# A three-helix minibinder against a bacterial HIT domain protein

The surface this binder covers has two parts: a helix near the C-terminus of a bacterial HIT domain protein, and an adjoining loop and strand from near its N-terminus. The helix offers a hydrophobic leucine surrounded by polar and charged side chains, while the loop offers backbone groups for hydrogen bonding.

Target sequence: MEESCQICRKAKEEIGKSSYYLFETEHFRVRHSDETKIAGYLIIEAKRHFLDLSMAKPEETAEFGEVLAKTTKAVRQATKPMRVYTFSLAEAVPHFHMHVIPRQEDMPKRYVGRGIMSYPLNPPLDCQSRESVSLSITRAFKSL

Starting binder, 63 residues: QSSQEKFDALMKELRLVIMDHYIRKYGDTPEIRAKAEAMFEETKASYKKTGTLADAFAWLRNN

Modelled complex:
Amino acid sequence: MEESCQICRKAKEEIGKSSYYLFETEHFRVRHSDETKIAGYLIIEAKRHFLDLSMAKPEETAEFGEVLAKTTKAVRQATKPMRVYTFSLAEAVPHFHMHVIPRQEDMPKRYVGRGIMSYPLNPPLDCQSRESVSLSITRAFKSL
Amino acid sequence: QSSQEKFDALMKELRLVIMDHYIRKYGDTPEIRAKAEAMFEETKASYKKTGTLADAFAWLRNN
């Protein structure tokens, strides 16, 4: 547990509480990003503080494949995108997390593919819209 | 999308997720559907009073 890590600190604040996490496994937590305009933009976060999969324990690596597949399926079911993008950079927060981004058909071409990294963040999705898609994703998780 | 349209969309999703939960757990009978509708109405009333679905998300995650 790293006190300066934003992921570790937020997990301490939210454990046992609230709507922040949609899905949890032994080694991972899944939440909707609160810094996005994209409905269904999920983040899979490792519970333990480590930088990337080269530092993961075997049980964490094994579970991650299942979590990523299930999360991708839930996002597809709930938001019906053309593609689901997945990537991990961990530059701002050096704690393993995977971005899971539904790319809808109507996404402007300059933001398709690598361009997704430049997609405007502000104003972020309002709370009701985020909760609505989060309920739809939760329903998808429970049906898988 | 208007505030009313967003609220209606949220309530539609809430009702669906609650109904699916009850049916999956207890089976699809008129009695179970009635219980799910009652839970939806209680949750909707709580949301209108508090402005948050935190308890609903916690319930769904734990059940």

The binder's first helix runs along the target helix, from Asp126 just before it, past Leu135, to Arg139 and Lys142. From the binder's third helix, Phe57 reaches both parts of the site, and Arg61 hydrogen-bonds to the backbone of the target's Ser18 and Tyr21. The second helix contributes a hydrogen bond from Tyr47 to the target's Gln128.

All structures and binding effects here come from computation, not from measurement. Each candidate is built from the best design so far, called the parent, and compared with it. Substitutions always refer to binder residues.

## 1. His21→Asn and Thr43→Ala

His21, in the first helix, rests against the target's Lys142. Thr43, in the second, has no lasting contact with the target. Basically, the pair pushes predicted binding upward, and this candidate becomes the parent.

Asn21 still meets Lys142, and Ala43 stays off the interface. Elsewhere, the binder's Glu13 gains a hydrogen bond to the target's Ser136, Val17 reaches Leu135, and the Leu53 backbone bonds to Glu131. The binder's Lys6 loses its salt bridge to Asp126, and Asp20 fits less closely against Arg139. A small shift in seating may explain the gain, but neither substitution can be credited alone.

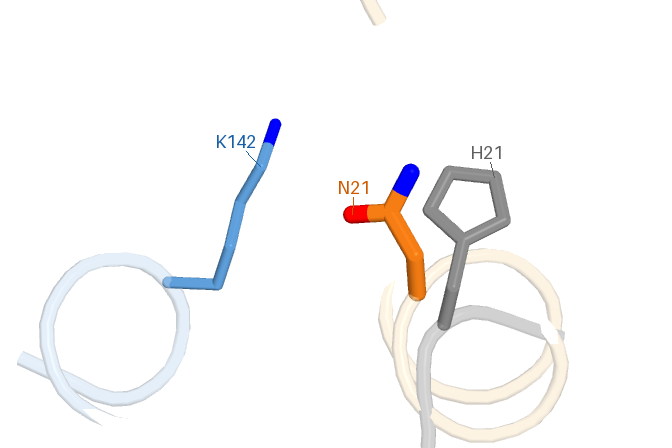
His21→Asn beside the target's Lys142, with the old side chain in gray, the new one in orange and the target in blue. Dashes in these pictures mark polar contacts in a single prediction; the description keeps to bonds found in a majority of the models.

## 2. Asn21→Trp

The parent's Asn21 is a short polar side chain lying against the target's Lys142. Here's the takeaway for Asn21→Trp: predicted binding improves, and the candidate takes over as parent, carrying Trp21 and Ala43.

Trp21 keeps the Lys142 contact, and its broad indole ring plausibly covers the lysine's hydrocarbon stem better than asparagine can. The binder's Lys6 recovers its salt bridge to Asp126 and touches Gln128. In exchange, the Glu13 bond to Ser136 and the Val17 contact with Leu135 disappear, as does a bond from the binder's Arg24 to the Lys142 backbone.

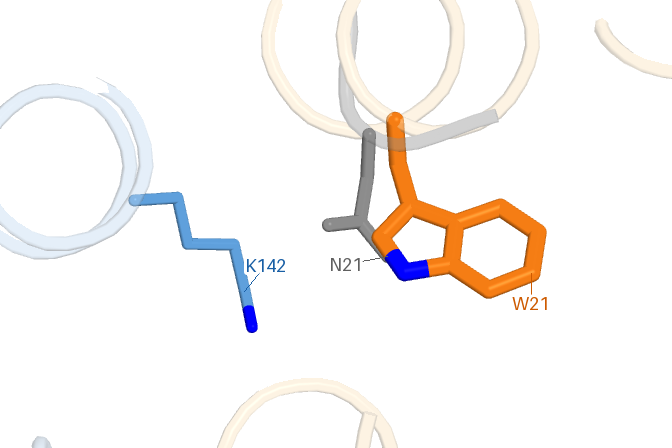
Asn21→Trp beside the target's Lys142.

## 3. Tyr22→Leu and Ala34→Lys

Neither Tyr22, in the first helix, nor Ala34, in the second, makes sustained contact with the target. Here the pair lowers predicted binding sharply, and the parent stays.

The candidate cannot be placed reliably on the target, and no direct contact explains why. Losing an aromatic ring or adding a long charged chain might disturb how the binder's helices fit together.

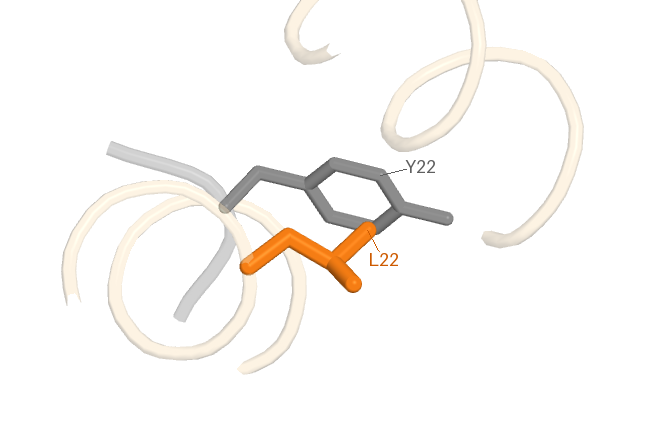
Tyr22→Leu, with no target residue close enough to draw.

## 4. Lys6→Tyr

Lys6, early in the first helix, lies against the target's Asp126 and Gln128 and forms a salt bridge with the aspartate. Basically, Lys6→Tyr pushes predicted binding far downward, and it is dropped.

No dependable binding arrangement emerges. Tyrosine removes the positive charge and puts a rigid ring in a polar corner. The first candidate improved without this salt bridge, so the ring's bulk may matter as much as the lost charge.

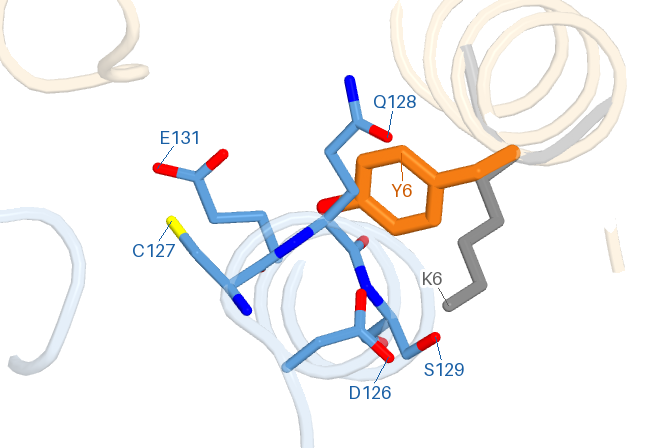
Lys6→Tyr, laid onto the parent's pose, near the target's Asp126, Gln128 and Glu131.

## 5. Asp8→Asn

Asp8 sits in the first helix and does not regularly touch the target. The takeaway for Asp8→Asn is that predicted binding holds steady, so the parent is kept.

Asn8 also stays clear of the target, and the binder's Leu53 slips off Leu135 at no evident cost. The negative charge at position 8 appears dispensable.

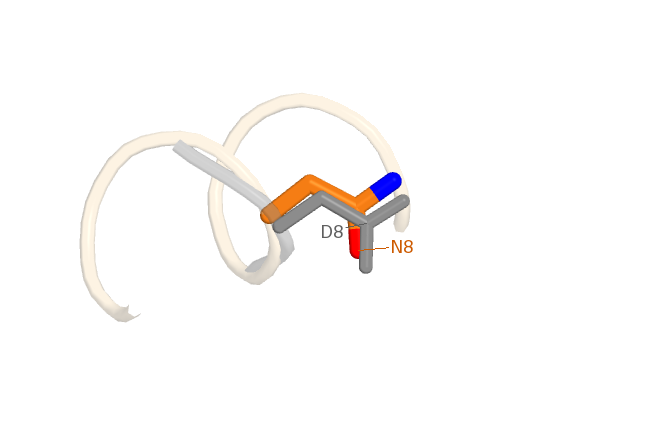
Asp8→Asn, with no target residue within drawing distance.

## 6. Asp8→Asn and Met39→Lys

Asp8→Asn now comes with a substitution at Met39 in the second helix. Neither original residue holds a contact with the target. Here the combination lowers predicted binding and is not carried forward.

Both new side chains remain off the interface. The binder's Glu13 bonds to the target's Ser136, Phe57 picks up Leu22, and Arg61 moves from Leu22 to Glu24, none of which clearly explains the decline. Since Asp8→Asn alone is neutral, Met39→Lys is the likelier cause.

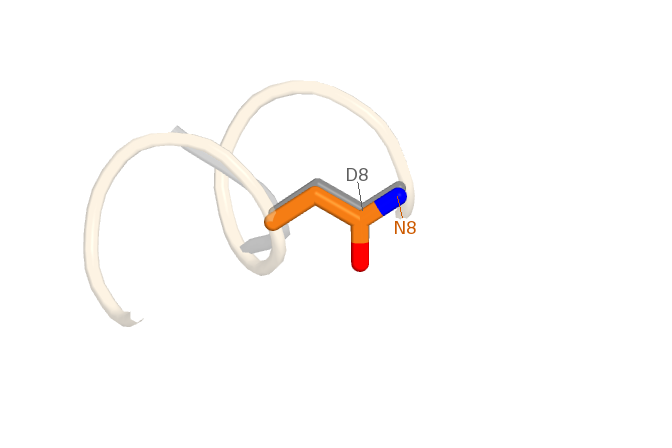
Asp8→Asn in the paired candidate, with no target residue near enough to show.

## 7. Leu14→Gln and Asp20→Gly

In the first helix, Leu14 sits against the target's Leu135, and Asp20 lies along Arg139 and forms a salt bridge with it. Basically, these substitutions send predicted binding steeply downward, leaving the parent in place.

The modelled binder finds no trustworthy position. Glutamine brings a polar amide into a hydrophobic contact, while glycine removes the salt bridge and tends to destabilize a helix. Either could be responsible.

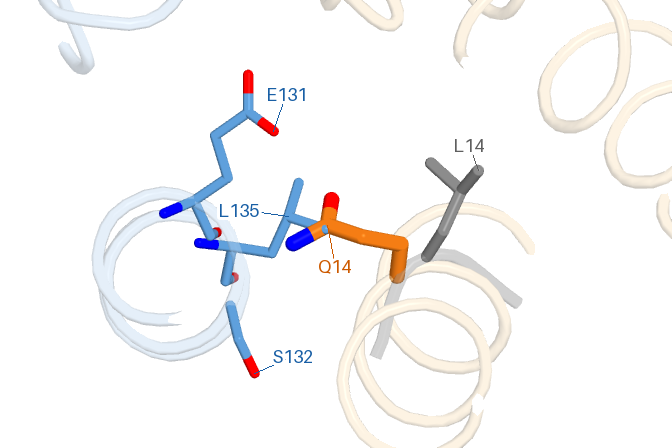
Leu14→Gln, laid onto the parent's pose, near the target's Glu131, Ser132 and Leu135.

## 8. Ala58→Val

Ala58, in the third helix, just grazes Gly16 in the target's loop. Here's the takeaway for Ala58→Val: predicted binding is about unchanged, and alanine is retained.

Valine makes fuller contact with the target's Gly16 and Lys17, while the binder's Leu53 loses Leu135. There seems to be room for a slightly larger side chain, but the extra contact brings no net benefit.

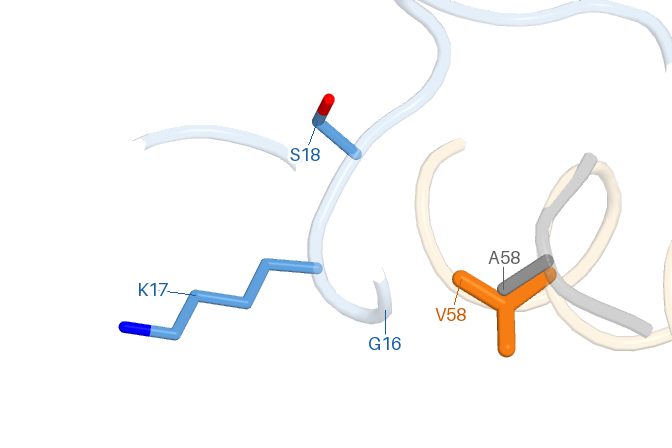
Ala58→Val beside the target's Gly16, Lys17 and Ser18.

## 9. Leu10→Phe and Leu16→Ala

Both leucines belong to the first helix, where Leu10 nestles against the target's Glu131 and Ser132, and Leu16 flanks Arg139. Here the pair greatly lowers predicted binding and is set aside.

The candidate's placement on the target becomes uncertain. Phenylalanine may crowd the target helix, and alanine probably leaves the stem of Arg139 less covered, but the two effects cannot be separated.

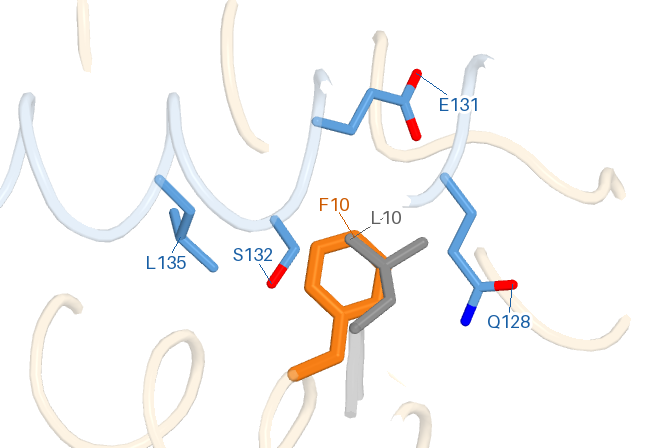
Leu10→Phe near the target's Gln128, Glu131, Ser132 and Leu135.

## 10. Phe40→Tyr

Phe40, in the second helix, has no persistent target contact, and tyrosine adds a hydroxyl to its ring. Basically, Phe40→Tyr pushes predicted binding downward, so phenylalanine stays.

Tyr40 does not engage the target either, and the contacts offer no explanation. If the ring lies between the binder's helices, burying a hydroxyl there could be costly.

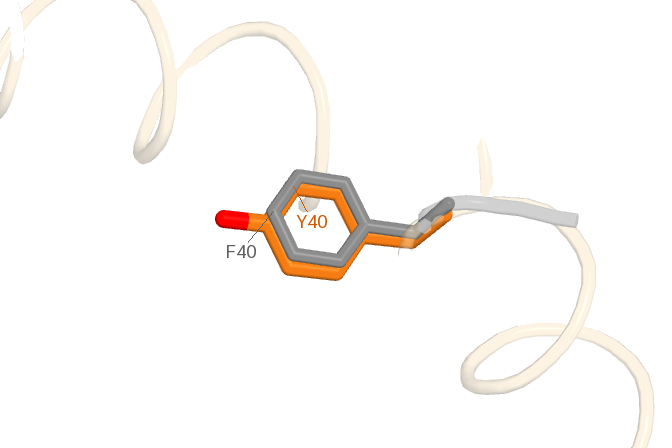
Phe40→Tyr, with no target residue close enough to draw.

## 11. Lys6→Arg and Leu14→Ile

Lys6 pairs with the target's Asp126 and touches Gln128, while Leu14 meets Leu135. The takeaway for these two substitutions is that predicted binding deteriorates severely, and the parent stands.

No convincing complex is modelled, although both positions keep their chemical class. Shape may be the issue, since arginine has a broader tip than lysine and isoleucine branches closer to the backbone than leucine. Which matters more is unresolved.

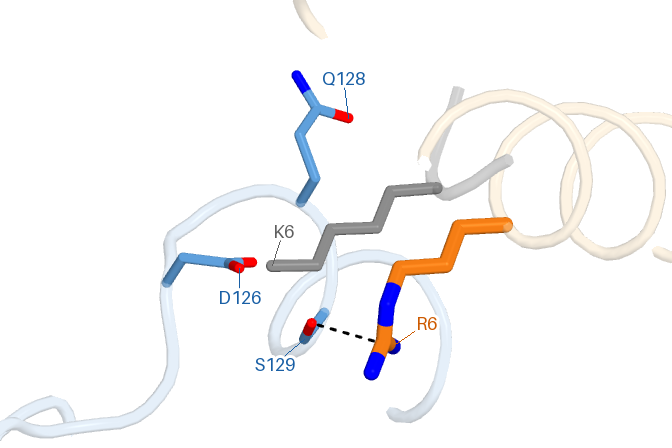
Lys6→Arg near the target's Asp126, Gln128 and Ser129.

## 12. Leu14→Tyr and Tyr47→Ala

Leu14 contacts the target's Leu135, and Tyr47 reaches from the second helix to hydrogen-bond with Gln128. Here the pair cuts predicted binding drastically, and neither substitution is kept.

The binder has no well-defined place on the target. Tyrosine may be too large beside Leu135, and alanine cannot make the Gln128 bond, so either change could account for the loss.

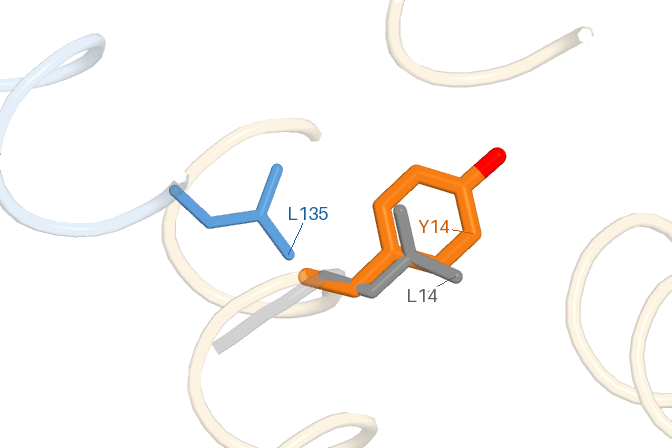
Leu14→Tyr beside the target's Leu135.

## 13. Met39→Lys

Met39, which lies off the interface in the second helix, is now replaced on its own. Basically, Met39→Lys moves predicted binding downward, and the parent is unchanged.

Lys39 forms no lasting target contact. This substitution is enough to explain the decline in candidate 6, although the contacts do not reveal how. Methionine may support the binder's fold in a way a charged side chain cannot.

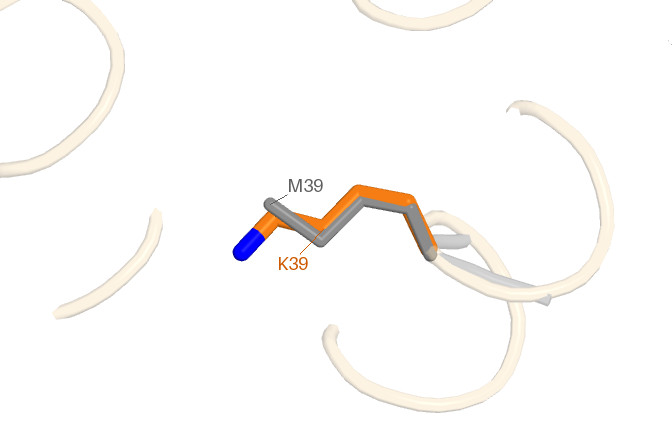
Met39→Lys, with no target residue within drawing distance.

## 14. Leu16→Lys and Phe57→Met

Leu16 lies beside the target's Arg139. Phe57 spans the site, touching the target's Ser19, Glu131, Ser134 and Leu135. Here's the takeaway for this pair: predicted binding deteriorates sharply, so both original residues remain.

The bound arrangement is too uncertain to interpret. Lysine would put a positive charge next to Arg139, and flexible methionine may fill the space between loop and helix less well than a flat ring. Neither effect is isolated.

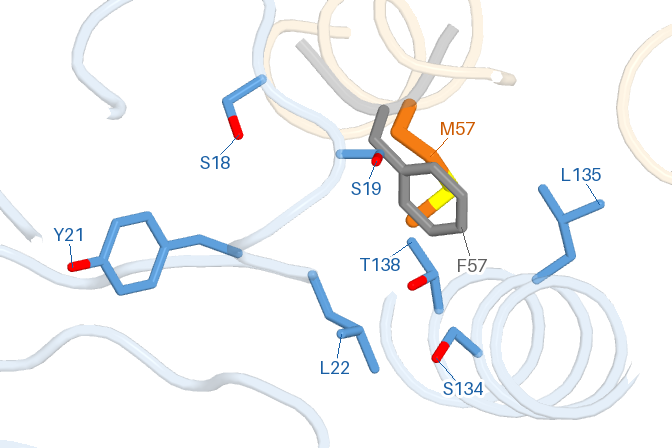
Phe57→Met among the target's Ser19, Leu22, Ser134, Leu135 and Thr138.

## 15. Arg61→Leu

Arg61, in the third helix, hydrogen-bonds to the backbone of the target's Tyr21 and rests against Tyr21 and Leu22. Here Arg61→Leu keeps predicted binding steady and does not displace the parent.

Leu61 gives up the hydrogen bond but contacts the target's Tyr21 and Phe23, while the binder's Leu53 loses Leu135. Hydrophobic contact with these aromatic residues may compensate for the missing bond.

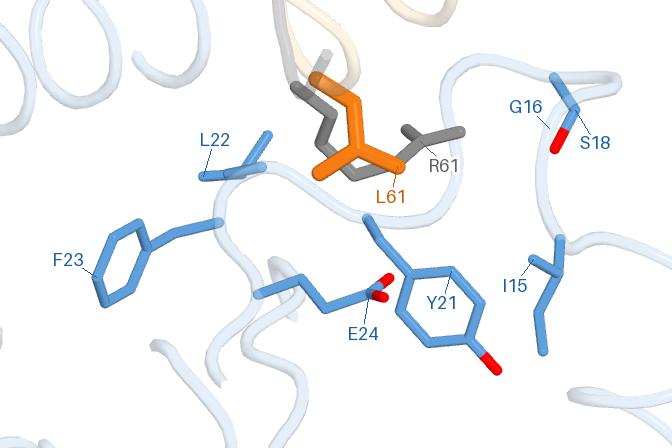
Arg61→Leu near the target's Tyr21, Leu22 and Phe23.

## 16. Leu14→Trp and Trp21→Asn

Leu14 sits against the target's Leu135, and Trp21 against Lys142. Basically, the pair drives predicted binding far downward and is not adopted.

No reliable complex emerges. Asn21 probably gives back the gain from tryptophan, but candidate 1 has a defined interface with that residue and differs from this one only at position 14. That points to Trp14, whose large ring probably does not fit beside Leu135.

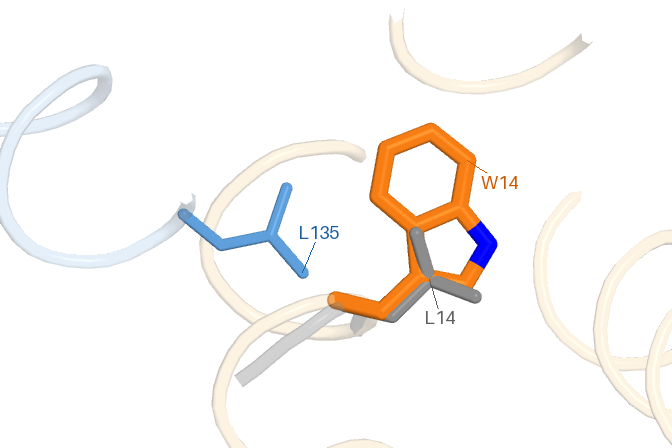
Leu14→Trp beside the target's Leu135.

## The resulting design

The best design is candidate 2, which differs from the start by His21→Trp and Thr43→Ala. Its predicted binding is far better than the starting design's, and its interface is modelled with confidence.

Final binder: QSSQEKFDALMKELRLVIMDWYIRKYGDTPEIRAKAEAMFEEAKASYKKTGTLADAFAWLRNN

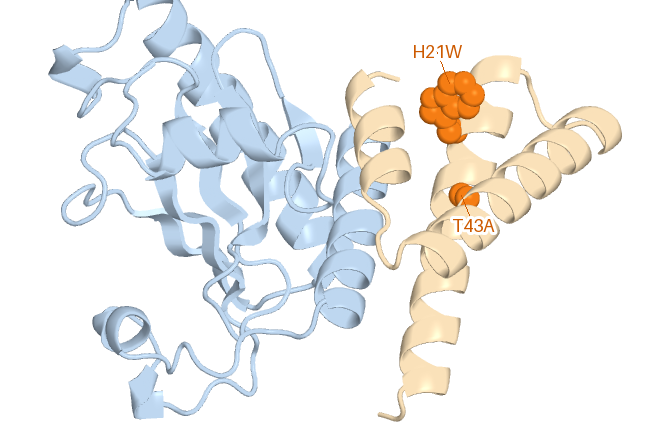
The whole final complex, with the target in pale blue, the binder in pale orange and the side chains that differ from the start as orange spheres.

## What the predictions favor on this target

At the center, the predictions favor compact hydrophobic cover for the target's Leu135, supplied by the binder's Leu14, Leu53 and Phe57, with Leu10 alongside at Glu131 and Ser132. Leucine is the safest choice at position 14. Every candidate replacing it fares far worse, though each also carries another substitution.

At the ends of the target helix, they favor Lys6 facing Asp126 and Trp21 against Lys142, where the large ring outperforms asparagine. The best design also keeps Tyr47 bonded to Gln128, Leu16, Val17 and Asp20 around Arg139, and Leu60 against Thr138 and Lys142, although none of these is tested alone.

The edge facing the target's loop and strand is more tolerant, accepting alanine or valine at binder position 58 and arginine or leucine at 61. The predictions argue against tyrosine at binder position 6, tryptophan at 14 and, even away from the interface, lysine at 39 or tyrosine at 40.